# An antibody Fv against the endonuclease RelE

The starting design is an antibody Fv set against RelE, the mRNA-degrading toxin of a RelBE toxin-antitoxin system from Actinomycetes.

Target: MSESRTSGPYRVVLSSAAVRSLHKVPPRIAEALVTFAFVALADNPQRRGKRLVAEFAGLWSARRGDYRIIYEIDDEVRVVGIVRVAHRSEAYRAP

Starting design: VH: QVQLVQSGAEVKKPGSSVKVSCKVSGGTFRYEVINWVRQAPGQGLEWMGRIVLSSGTANYAQKFQGRVTITADESTSTAYMELSSLRSEDTAVYYCARGDERGSFGIWGQGTMVTVSS VL: DIQMTQSPSSLSASVGDRVTITCQASQDMSFSYNWYQHKPGKAPNLLISDVSTLQTGVPSRFSGSGSGTHFTFTISSLQPEDIATYYCQHTRLSPYTTFGQGTKLEIK

This is the structural model for those sequences.
């Protein structure tokens, strides 16, 4: 195992929209989504989700049960930005 | 504290190129993300592109793809924006700005006036 | 691509008035939404980040709110030094951003 973590996990940042959307989710689920973001997405955001296409190009989606985490990745500075969380029925709704 | 200082005003002829510099001081250069934004007279702010100083990787707005080149020189802590094939509508004030991890531009250079005239 | 539509394009108000500027995003997919003040001869100045976070040193008469695709910037009591053009901005960590077209604010 490599002892160095200098190119290790991504830093995870929540948008204000992500924070607000987490407040709309049941507390136990919100805790699980946050843990997933700060552990699993931080470790390997490309493996844990899939690229979105079309008008959502540049964004990623990861699945946790009936919920989706919408995020983006800046590989150059190793940051994962959580854009929002949503129930799967609402994750991609156009305005 | 981080400061961005830009090169001085330029007067250019149509068809030529301009290269504006943006010197970064007071920060850790390789963690900075420098953005370029312009404002033509009577127009709004227009994002042109960015560079991540640690890698030298640049990204451009579609409108400027092919005409703009953004580079950096770590040894001098300086970012550069070069705009080619200048036209009169490229007359503008050009700003560099530091983007934070959330994409907010909290620190700006003083601006560089570029005038394109015959 | 996310477009930012800002309104009104210009506004004239008296000292002490409450001023409201709105910005609408074409999609609810941006990471951050910010507000800038831009005075002639000066660099743009970030006033509000992440919808509502007031930047250090910015007077408390400035505020932001909104969610989804609709965002509002307010000056609670207009001062003479607030004459400027105001811009909203959306950002993505992937590398592009767009400004609204601006609102020129003048004093009657």
């Amino acid at each position: 195992m490599s002892e160095s973590r200098t190119s290790g996990p991504y830093r995870v940042v929540l948008s204000s929209a992500a924070v607000r959307s987490l407040h709309k989710v049941p507390p136990r689920i919100a805790e699980a989504l946050v843990t997933f973001a700060f552990v699993a997405l931080a470790d390997n955001p490309q493996r844990r989700g899939k690229r979105l296409v079309a008008e959502f190009a540049g964004l990623w989606s990861a699945r946790r049960g009936d919920y989706r985490i919408i995020y983006e990745i800046d590989d150059e500075v190793r940051v994962v930005g959580i854009v929002r969380v949503a129930h799967r029925s609402e994750a991609y709704r156009a305005p | 504290q981080v400061q961005l200082v830009q090169s001085g005003a330029e007067v250019k002829k149509p068809g030529s190129s301009v290269k504006v510099s943006c010197k970064v001081s007071g920060g850790t250069f390789r963690y900075e993300v420098i953005n370029w934004v312009r404002q033509a007279p009577g127009q709004g702010l227009e994002w042109m592109g960015r560079i991540v100083l640690s890698s030298g990787t640049a990204n451009y707005a579609q409108k400027f793809q092919g005409r703009v080149t953004i580079t950096a020189d770590e040894s001098t802590s300086t970012a550069y924006m070069e705009l080619s094939s200048l036209r009169s509508e490229d007359t503008a004030v050009y700003y560099c700005a530091r983007g934070d991890e959330r994409g907010s531009f909290g620190i700006w250079g003083q601006g560089t006036m570029v005038t394109v005239s015959s | 691509d996310i477009q930012m539509t800002q309104s009104p394009s210009s506004l004239s108000a008296s000292v002490g008035d409450r001023v409201t500027i709105t910005c609408q995003a074409s999609q609810d997919m941006s990471f951050s939404y910010n507000w800038y003040q831009h005075k002639p001869g000066k660099a743009p100045n970030l006033l509000i980040s992440d919808v509502s976070t007031l930047q250090t040193g910015v007077p408390s008469r400035f505020s932001g709110s909104g969610s989804g695709t609709h965002f509002t910037f307010t000056i609670s009591s207009l001062q003479p030094e607030d004459i400027a053009t105001y811009y909203c901005q959306h950002t993505r960590l992937s590398p592009y951003t767009t400004f609204g077209q601006g609102t020129k604010l003048e004093i009657k």

All structures and outcomes here are computed, and none has been measured. Antibody residues carry H: or L: and are numbered sequentially along each chain; unprefixed residues belong to RelE.

The Fv lies across the target's strands and neighbouring loops. CDR-H2 meets D74, E76 and V77, while CDR-H3 reaches R11, V13 and L14. CDR-L1 extends from the strands to F56 and L59, CDR-L2 touches S16, and CDR-L3 gathers around E72. Each candidate is compared with the parent, the best design so far.

## 1. H:T57L, L:F31A and L:Y96H

With these mutations, the modelled interaction gets much weaker, and no reliable pose emerges. In the parent, H:T57 rests against E76, L:F31 covers V13, L14, S15, G81 and I82, and L:Y96 has no consistent contact. Losing the aromatic ring is a plausible cause, but the mutations cannot be separated.

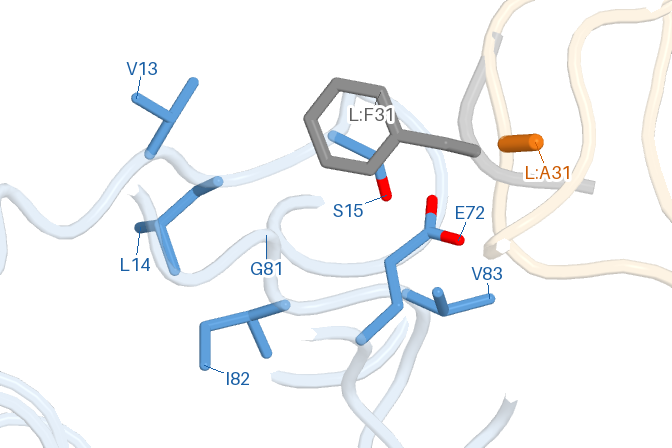
L:F31A overlaid on the parent's pose near V13, S15 and G81, with the old side chain gray, the new one orange and target residues blue. Throughout, dashed lines are the polar contacts of just the one model drawn; the text counts only contacts that most of the models share.

## 2. H:V52S

Serine here greatly weakens the modelled interaction. The parent's valine, in CDR-H2, lies against E76 and V77, whereas the candidate has no dependable placement. A small polar side chain probably offers V77 too little nonpolar surface.

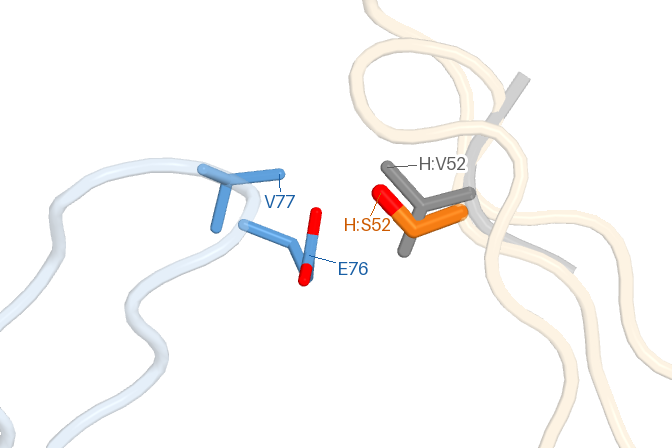
H:V52S overlaid on the parent's pose, beside E76 and V77.

## 3. L:S30D

The modelled interaction falls sharply with this CDR-L1 mutation. Serine only grazes V83, so its contacts do not explain why the pose becomes uncertain. A carboxylate may be costly to shield from water here.

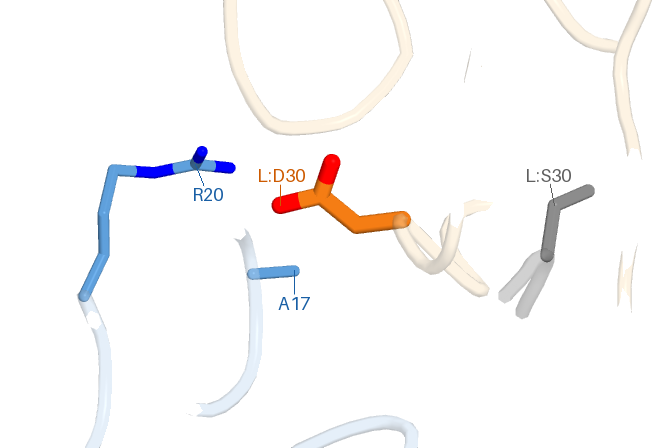
L:S30D overlaid on the parent's pose, with A17 and R20.

## 4. H:V52I

Isoleucine makes the modelled interaction far weaker and leaves the pose unresolved. It keeps valine's nonpolar, branched character while adding one carbon. Together with the serine result, this suggests that the space beside E76 and V77 demands a close fit.

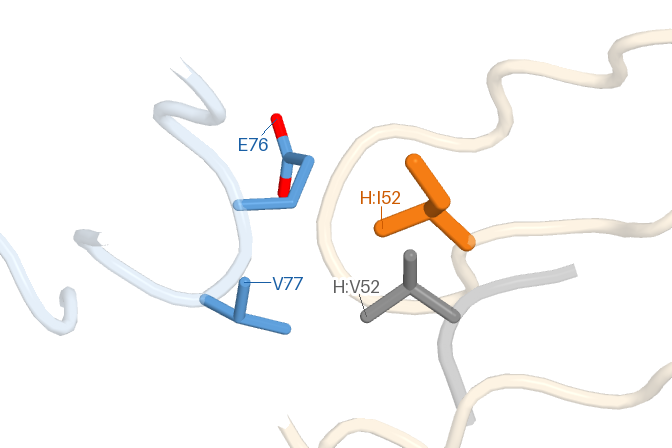
H:V52I beside E76 and V77.

## 5. L:F31I

A much weaker modelled interaction follows, with no trustworthy pose. Phenylalanine spreads over the patch around V13 and G81, where glycine's lack of a side chain allows a close approach. Isoleucine is also hydrophobic, so the ring's size and flatness appear to matter.

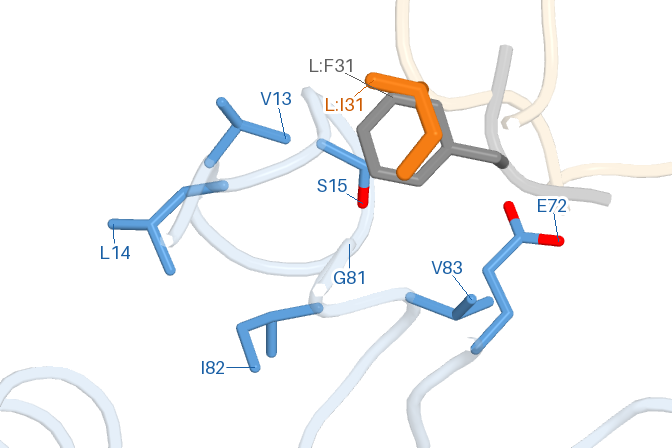
L:F31I with V13, L14, S15, G81 and I82.

## 6. H:T57D

This mutation leaves the modelled interaction much weaker. Threonine in CDR-H2 lies against E76, and the aspartate variant finds no settled position. Repulsion between the carboxylates is a likely reason.

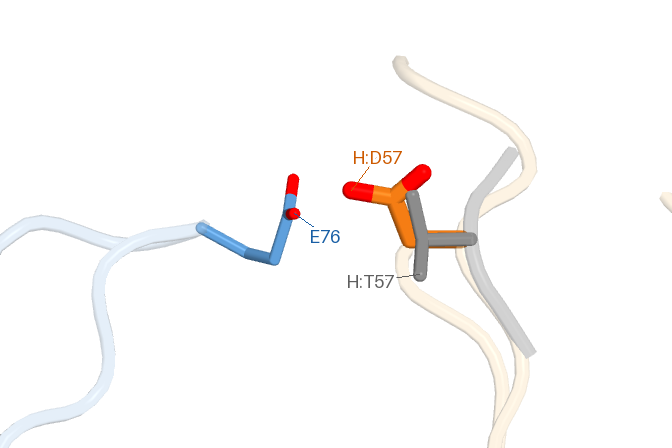
H:T57D overlaid on the parent's pose, next to E76.

## 7. L:D50E

The modelled interaction weakens greatly with glutamate in CDR-L2. The parent's aspartate sits against the helical residue S16; the candidate cannot be placed reliably. Since the charge is unchanged, the longer reach may be what fits poorly.

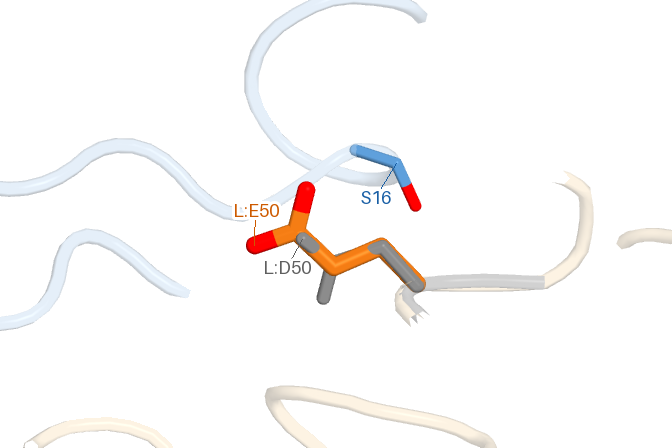
L:D50E overlaid on the parent's pose, next to S16.

## 8. H:R50K, L:F31L and L:R92Y

Together these give a far weaker modelled interaction and an uncertain pose. The parent pairs H:R50 with D74, while L:R92 pairs with E72, touches L59 and hydrogen-bonds to the A57 backbone. Lysine changes the geometry of the first charge, tyrosine removes the second, and leucine replaces the L:F31 ring. Any of them could contribute.

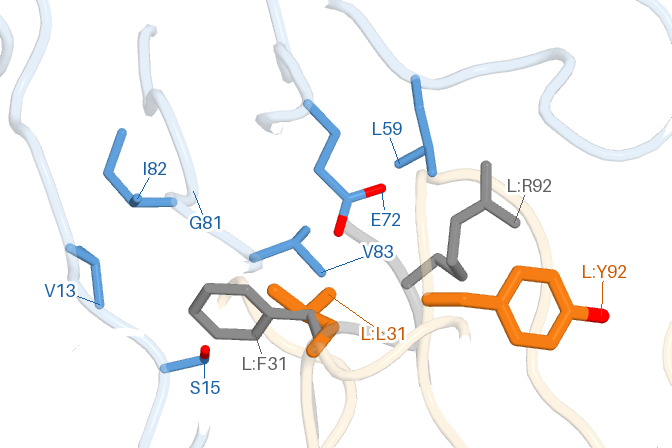
L:F31L and L:R92Y overlaid on the parent's pose, with V13, L59, E72 and G81.

## 9. H:S55E, H:T57P and L:L93P

The modelled interaction is much weaker for this combination, which yields no credible pose. Glutamate puts a like charge where H:S55 hydrogen-bonds to E76, and proline constrains CDR-H2 at H:T57. L:L93 bonds to E72 through its backbone, which proline would alter by removing the amide hydrogen. Their separate effects are unknown.

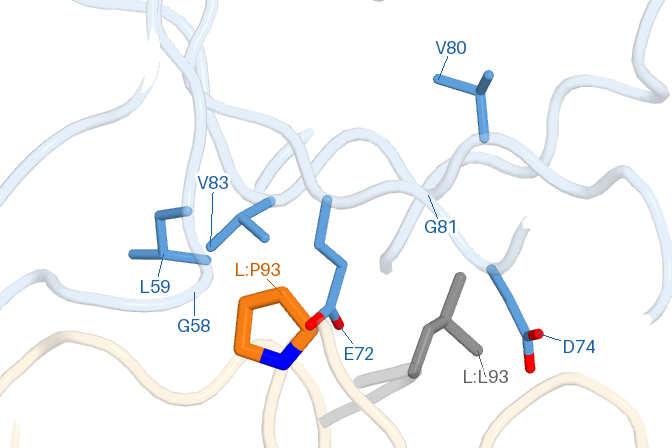
L:L93P overlaid on the parent's pose, near E72, D74 and G81.

## 10. H:T57S, H:R102M and L:D28T

Here the modelled interaction gets stronger, and the candidate becomes the parent with all three mutations.

H:S57 stays against E76 and adds a hydrogen bond to it. H:M102 only brushes L14 and S15, giving up arginine's contact with V13 and bond to the L14 backbone. L:T28 trades a backbone hydrogen bond to R84 for packing against A94 and P95 at the target's C-terminus. Elsewhere, L:M29 reaches I70 and V83, and L:L93 reaches V79. The added nonpolar contact may outweigh the lost bonds, though no single mutation can be credited.

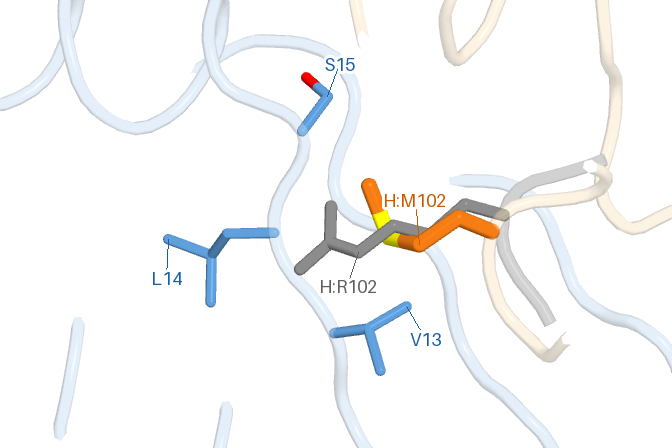
H:R102M with V13, L14 and S15.

## 11. L:P95M

Methionine makes the modelled interaction much stronger and is carried forward. The CDR-L3 proline has no steady contact, whereas methionine lies against I73 and D74. L:S94 gains a hydrogen bond to D74, while the backbone bonds from L:L93 and L:S94 to E72 disappear, as does the bond from L:R92 to A57. A longer side chain and a freer backbone probably let the loop settle differently along the strand.

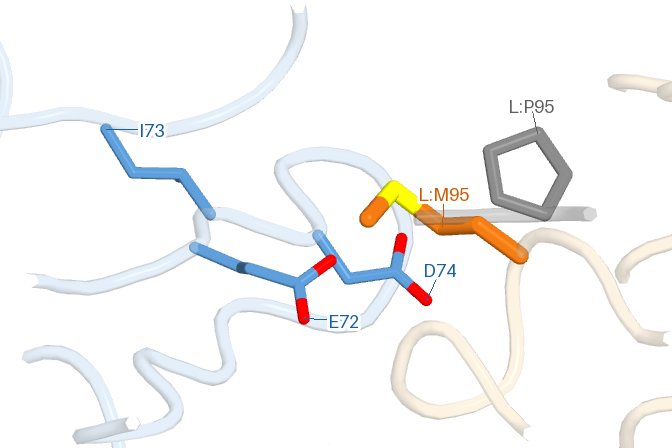
L:P95M with E72, I73 and D74.

## 12. H:V52I

On the updated parent, isoleucine weakens the modelled interaction. Valine now touches only V77, and isoleucine reaches E76 as well. However, H:R50 switches its salt bridge from D74 to E76, and H:S57 no longer lies against E76. The extra bulk seems to disturb its neighbours, so the parent stays.

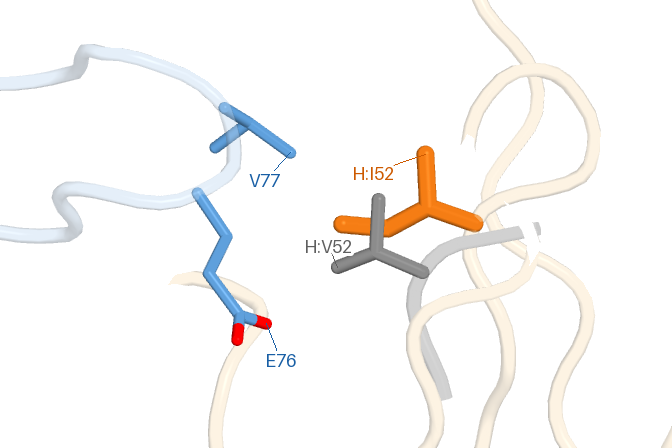
H:V52I beside E76 and V77.

## 13. H:E101Y, L:F31V and L:M95K

These mutations produce a much weaker modelled interaction. H:Y101 lies against R11, V77 and V79 but cannot keep glutamate's salt bridge to R11. L:V31 merely skims S15, E72 and V83 where the ring covered V13 through S15 and G81. L:K95 retains D74 but loses I73.

New contacts from H:M102 to V13 and S15, and a restored bond from L:R92 to A57, evidently do not compensate. The loss cannot be assigned to one mutation.

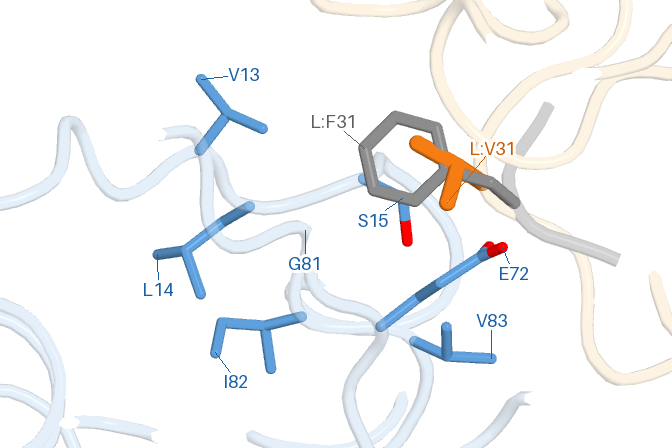
L:F31V with V13, S15, E72, G81 and V83.

## 14. L:M29T

The modelled interaction grows stronger with threonine, making this the new parent. Methionine in CDR-L1 touches F56, L59, I70, V83 and R84; threonine keeps only L59. H:E101 gains V79, but L:F31 loses L14 and L:D50 loses a backbone hydrogen bond to S16. These contacts do not readily explain the gain. Perhaps the shorter side chain lets the Fv seat more comfortably.

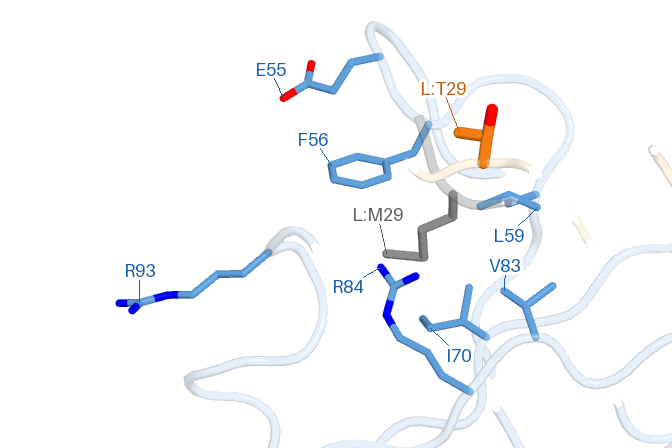
L:M29T with F56, L59, I70, V83 and R84.

## 15. H:V52L

Leucine sharply weakens the modelled interaction, and the parent is retained. Like isoleucine, it adds contact with E76 while H:R50 shifts from D74 to E76. H:S55 loses its hydrogen bond to E76, and H:S57 exchanges packing there for a hydrogen bond. Again, a larger residue appears to unsettle the surrounding polar network.

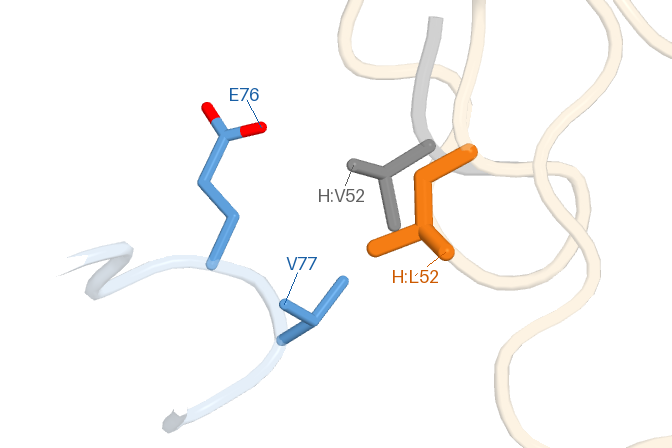
H:V52L beside E76 and V77.

## What RelE wants from a binder

Candidate 14 is the best design, carrying H:T57S, H:R102M, L:D28T, L:M29T and L:P95M. Its modelled interaction is far stronger than the starting design's, and its interface is predicted with confidence.

Final design: VH: QVQLVQSGAEVKKPGSSVKVSCKVSGGTFRYEVINWVRQAPGQGLEWMGRIVLSSGSANYAQKFQGRVTITADESTSTAYMELSSLRSEDTAVYYCARGDEMGSFGIWGQGTMVTVSS VL: DIQMTQSPSSLSASVGDRVTITCQASQTTSFSYNWYQHKPGKAPNLLISDVSTLQTGVPSRFSGSGSGTHFTFTISSLQPEDIATYYCQHTRLSMYTTFGQGTKLEIK

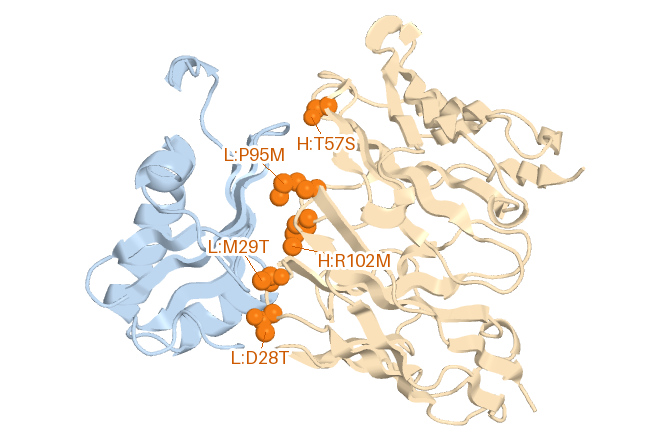
The final complex, with RelE pale blue, the Fv pale orange and side chains that differ from the start as orange spheres.

The predictions favor an aromatic ring at L:F31 over V13 and G81, methionine at L:M95 along I73 and D74, and valine at H:V52 against V77. Compact L:T29 suits its place beside L59, and short L:D50 hydrogen-bonds to S16.

The preferred design also pairs H:R50 with D74, L:R92 with E72 and H:E101 with R11, and keeps small hydroxyl side chains at H:S55 and H:S57 beside E76. Most of these were changed only in combinations, so their individual worth is less certain.

The predictions disfavor aspartate at H:57 or L:30, glutamate at L:50, aliphatic replacements for L:F31, and either shrinking or enlarging H:V52. On this surface, a side chain that touches more of the target is not necessarily a better fit.